Target, the mating-type switching protein Swi5 of Schizosaccharomyces pombe: MEKSQLESRVHLLEQQKEQLESSLQDALAKLKNRDAKQTVQKHIDLLHTYNEIRDIALGMIGKVAEHEKCTSVELFDRFGVNGSE

Starting minibinder: SPSPTEKARALVERVARLDAEEAIRYFAENSDVVEEFADEKERDMERIGLEGEDRRENEDMLQVIREVFRELREMAAQ

All structures and effects on binding were computed rather than measured, with each outcome reflecting how a prediction model judged the interface.

## Variant 1: R9Y

R9Y, in the binder's first helix, improved predicted binding. The arginine had formed a salt bridge with target E52. The tyrosine lay against target E52, D55 and I56 and hydrogen-bonded to D55, so a ring that covered surface while offering a hydroxyl probably suited this patch better than a flexible charge. This variant became the parent.

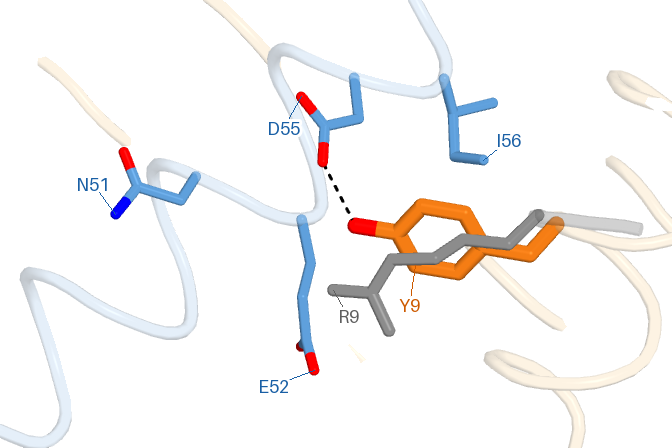
R9Y with target N51, E52, D55 and I56, showing the old side chain in gray, the new one in orange and target residues in blue. Here and below, any dashes link polar atoms that lie close in one sampled model; the discussion ignores those that don't recur across predictions.

## Variant 2: D60N

Computed binding probably went down with D60N in helix 4, and the parent was kept. Neither side chain made a steady contact with the target. Nearby, binder V64 shifted from target V81 to G80, but the contacts did not clearly explain the result.

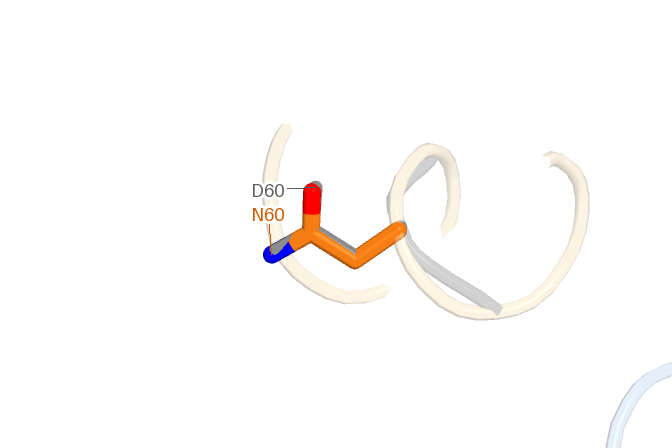
D60N, with the old binder laid onto the new pose and no target residue close enough to draw.

## Variant 3: V34Y

The helix 3 mutation V34Y was predicted to be damaging and was dropped. Valine had touched target M60, and tyrosine reached both M60 and I56. However, binder I65 lost contact with target I53, and binder V68 with target I61. The larger ring may have disturbed the fit of helix 4.

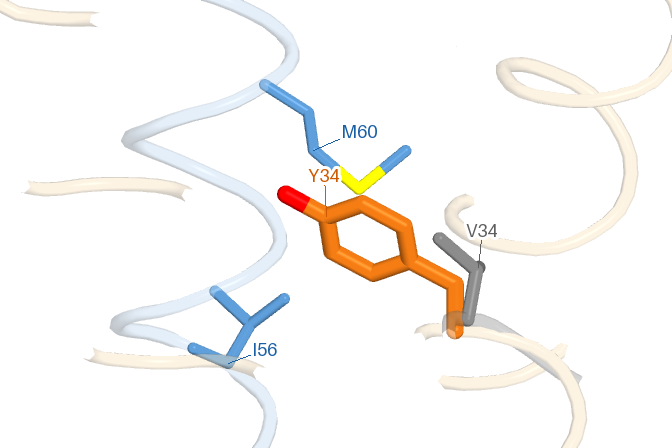
V34Y beside target I56 and M60.

## Variant 4: I48Q

With I48Q in helix 3, predicted binding was weaker, so the parent stayed. Isoleucine had rested against target K42, D45 and L46. Glutamine kept only D45 of these and added a hydrogen bond to target T49, which apparently did not repay the lost nonpolar contact with L46.

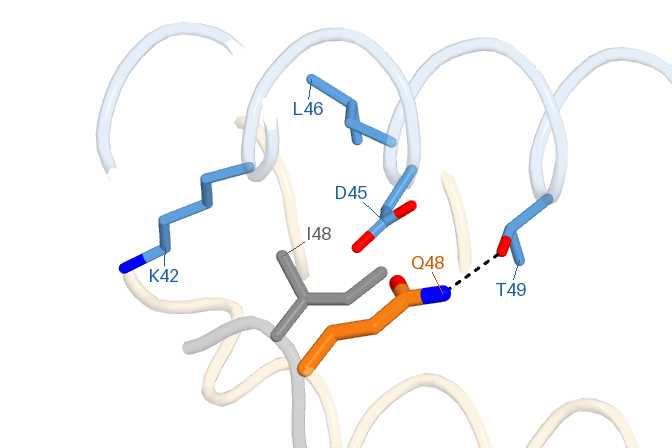
I48Q with target K42, D45, L46 and T49.

## Variant 5: N58L

N58L, in helix 4, probably reduced predicted binding and was not kept. The asparagine had hydrogen-bonded to the target backbone at L46 and Y50 while touching Y50 and I53. Leucine fitted against target L46, T49 and Y50, but its side chain cannot form hydrogen bonds, which may have been the cost.

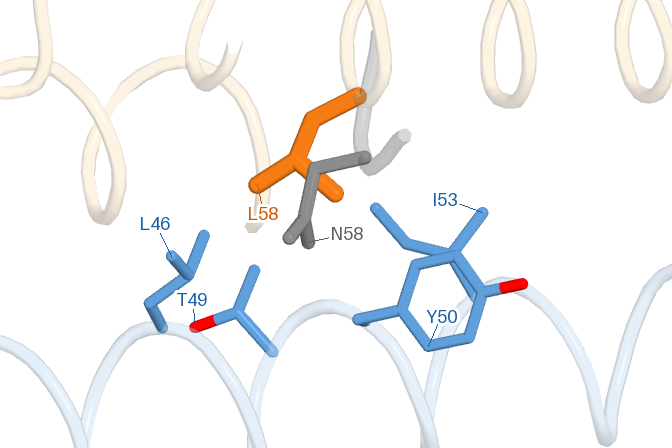
N58L among target L46, T49, Y50 and I53.

## Variant 6: M45T

Computed binding went up with M45T in helix 3. Methionine had only grazed target T49, and threonine made similarly faint contact with target L46, T49 and I53. Binder N58 gained packing against target L46 but lost its bond to the Y50 backbone. A shorter side chain may have let the helices settle together, although the contacts gave no clear explanation. The new parent carried R9Y and M45T.

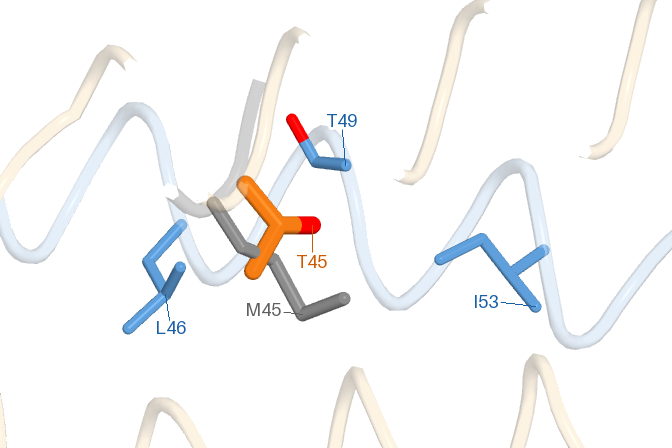
M45T near target L46, T49 and I53.

## Variant 7: D54E

D54E, in helix 4, left predicted binding essentially unchanged and was not carried forward. Both acids hydrogen-bonded to target H43 and touched L46, with glutamate also leaning on the histidine. The site seemed to accept a carboxylate at either length.

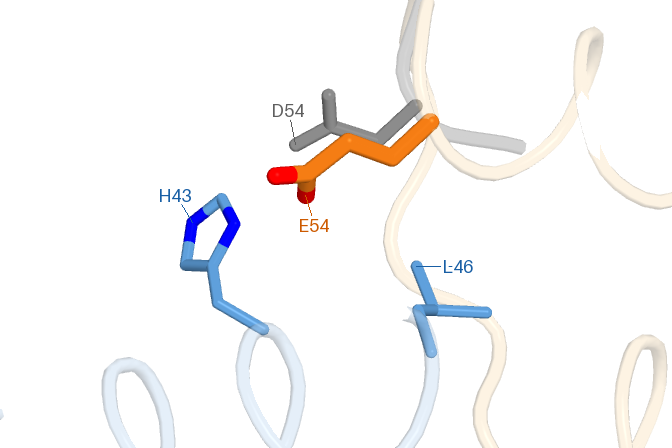
D54E with target H43 and L46.

## Variant 8: K41Q

K41Q in helix 3 was predicted to be tolerated, with no gain over the parent, which kept its lysine. The salt bridge to target E52 became a hydrogen bond, and contact with target I53 persisted. A neutral polar partner for E52 appeared to serve about as well as a charged one.

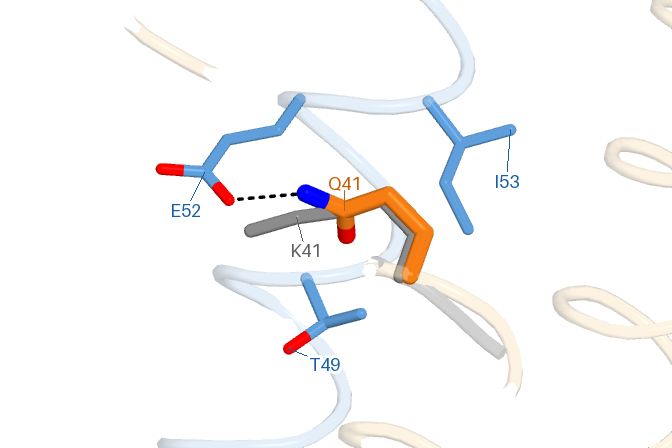
K41Q beside target T49, E52 and I53.

## Variant 9: E57K

The charge reversal E57K, in helix 4, made little difference to computed binding, and the parent stood. Both side chains lay against target Y50, and lysine added a hydrogen bond to the backbone of target S84. The Y50 contact probably relied on the aliphatic stem that the two residues share.

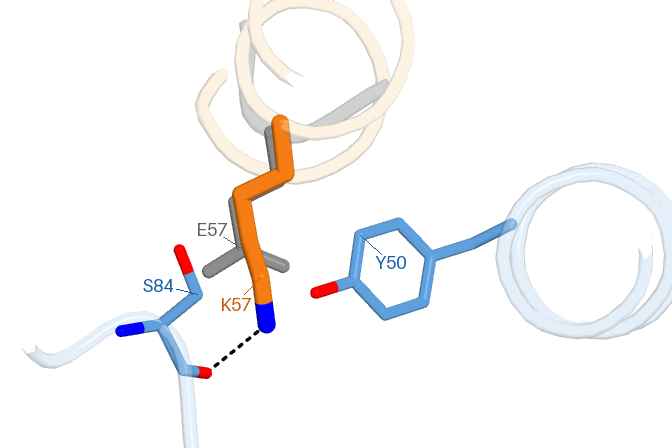
E57K with target Y50 and S84.

## Variant 10: I65L

Predicted binding was about the same with I65L in helix 4, so isoleucine was retained. Leucine preserved the contacts with target I53, I56 and A57 and also reached M60. This hydrophobic patch seemed to accommodate either isomer, and the added contact brought no evident benefit.

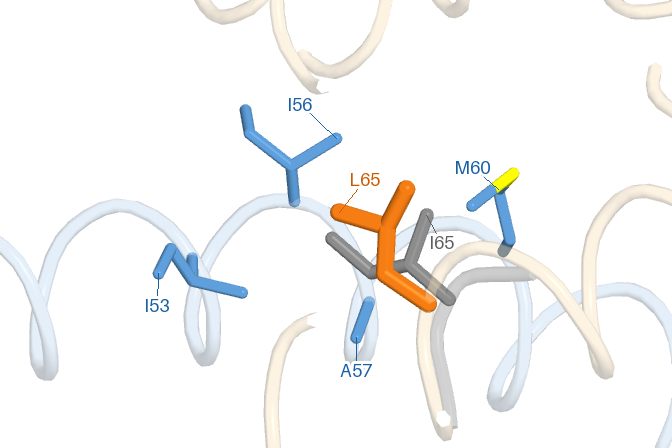
I65L against target I53, I56, A57 and M60.

## Variant 11: V68L

V68L, one turn further along helix 4, was predicted to be tolerated but did not displace the parent. Valine and leucine each contacted target M60, I61 and F79. There was apparently room for another carbon, though it engaged no new target residue.

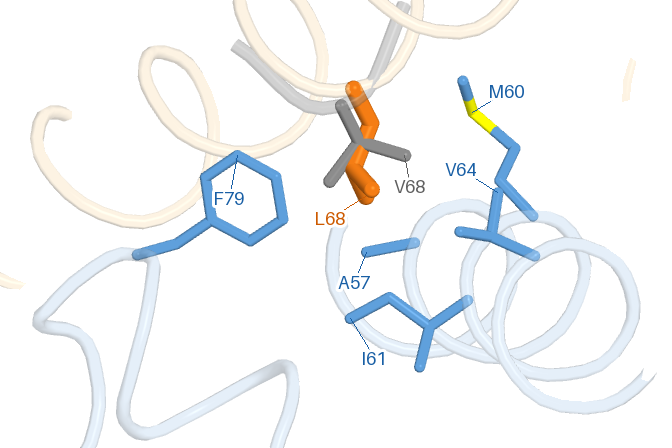
V68L with target A57, M60, I61, V64 and F79.

## Variant 12: I48T

Computed binding held level with I48T in helix 3, and the parent was kept. Threonine gave up isoleucine's contacts with target K42 and D45 but stayed against L46. Since glutamine had lost L46 and fared worse on the earlier parent, a compact, branched side chain touching that leucine may be what mattered.

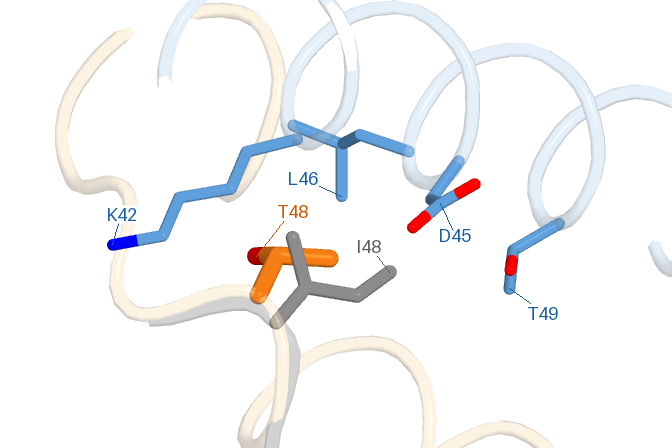
I48T near target K42, D45, L46 and T49.

## Variant 13: E67N

With E67N in helix 4, predicted binding was slightly stronger. Both residues merely brushed target F79, and no new contact appeared elsewhere, so the contacts did not account for the small gain. The mutation joined R9Y and M45T in the parent.

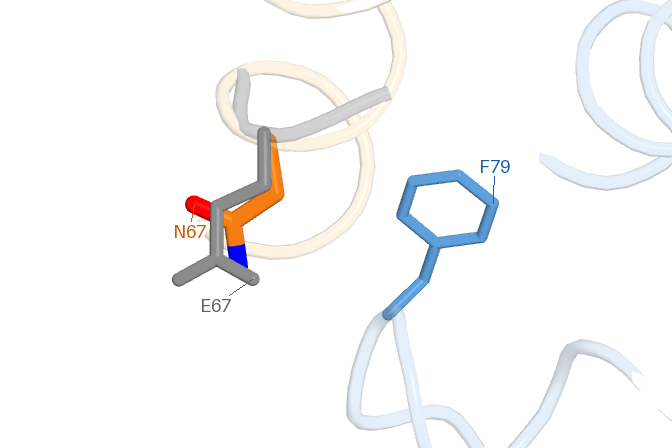
E67N beside target F79.

## Variant 14: L18K

L18K, in the loop after helix 1, left predicted binding effectively unchanged and was not adopted. Either residue hydrogen-bonded to target K63 through its own main chain, which probably explains why exchanging a hydrophobic side chain for a charged one mattered so little.

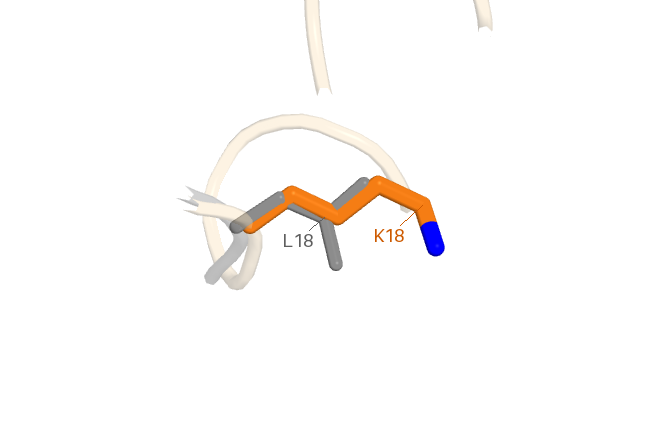
L18K, with no target residue close enough to draw.

## Variant 15: I65L

On the parent that now included E67N, I65L again left computed binding about level and was not kept. As before, leucine added target M60 to the contacts that isoleucine made with I53, I56 and A57, supporting the view that either shape fitted this helix 4 site.

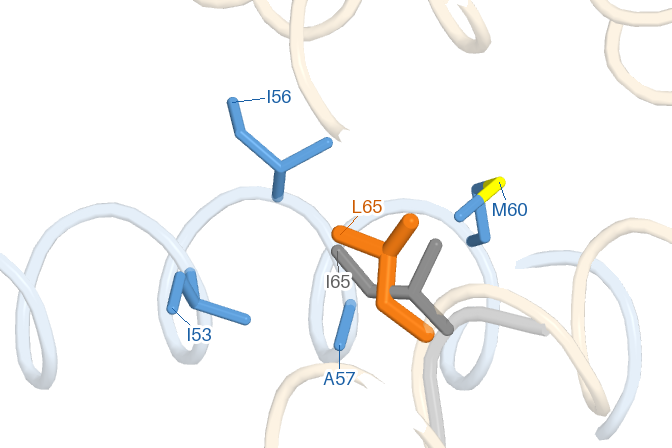
I65L among target I53, I56, A57 and M60.

## Variant 16: N58Y

N58Y in helix 4 reduced predicted binding, and the parent remained. Asparagine had hydrogen-bonded to the backbone of target L46 and touched Y50, whereas tyrosine lay against target T49 and I53. Binder I48 also lost its contact with target L46. Leucine and tyrosine both forfeited the backbone bond, suggesting that the small amide did something extra bulk could not replace.

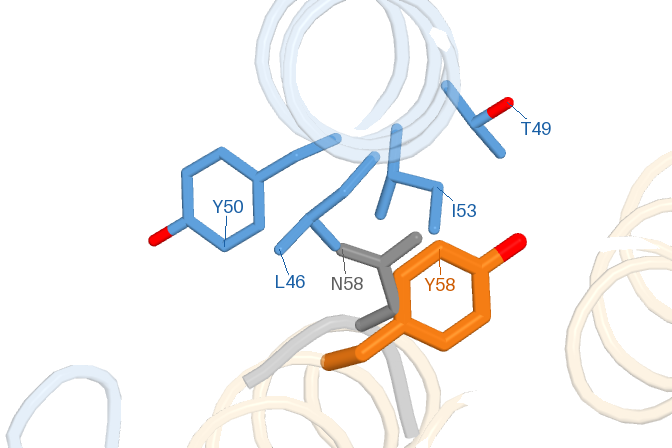
N58Y with target L46, T49, Y50 and I53.

## The final design

The best design combined R9Y, M45T and E67N. Its predicted binding was far stronger than that of the starting design, and its interface was modelled with confidence.

Final sequence: SPSPTEKAYALVERVARLDAEEAIRYFAENSDVVEEFADEKERDTERIGLEGEDRRENEDMLQVIRNVFRELREMAAQ

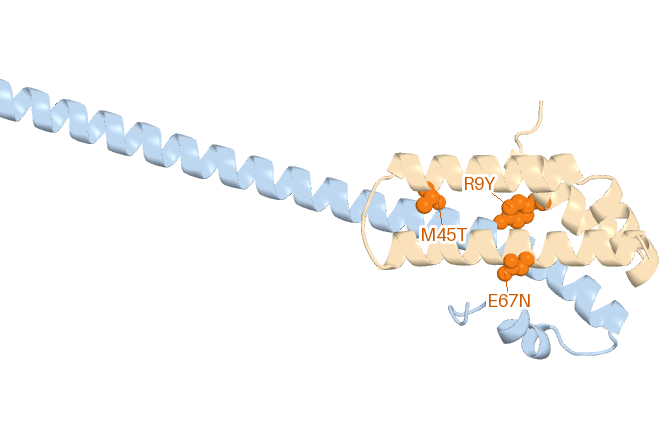
The whole final complex, with the target pale blue, the binder pale orange and the side chains that differ from the start as orange spheres.

## What Swi5 wants from a binder

The predictions favored a hydrophobic face along the target's helical surface from I53 to V64. Binder A8, V12, F27, V34, F37, M61, L62, I65, V68, F69 and L72 supplied it, although most of these were never varied. Medium aliphatic side chains suited binder positions 65 and 68, and valine was preferred to tyrosine at 34.

Around that face, the predictions favored a tyrosine at binder position 9, covering target I56 and bonding to D55, and an asparagine at binder position 58, bonding to the target backbone. They also preferred threonine to methionine at binder position 45, isoleucine or threonine at 48 against target L46, and, slightly, asparagine to glutamate at binder position 67. Target K63 was held by the backbone of binder residues 15, 16 and 18. Binder positions 41, 54 and 57 accepted alternatives that kept their contacts with target E52, H43 and Y50, respectively.

The changes to avoid in the binder, by these predictions, were a bulky ring at 34, glutamine at 48, and tyrosine or probably leucine at 58. Each reached a new target residue while giving up existing contacts, so a mutation is best judged across the whole interface.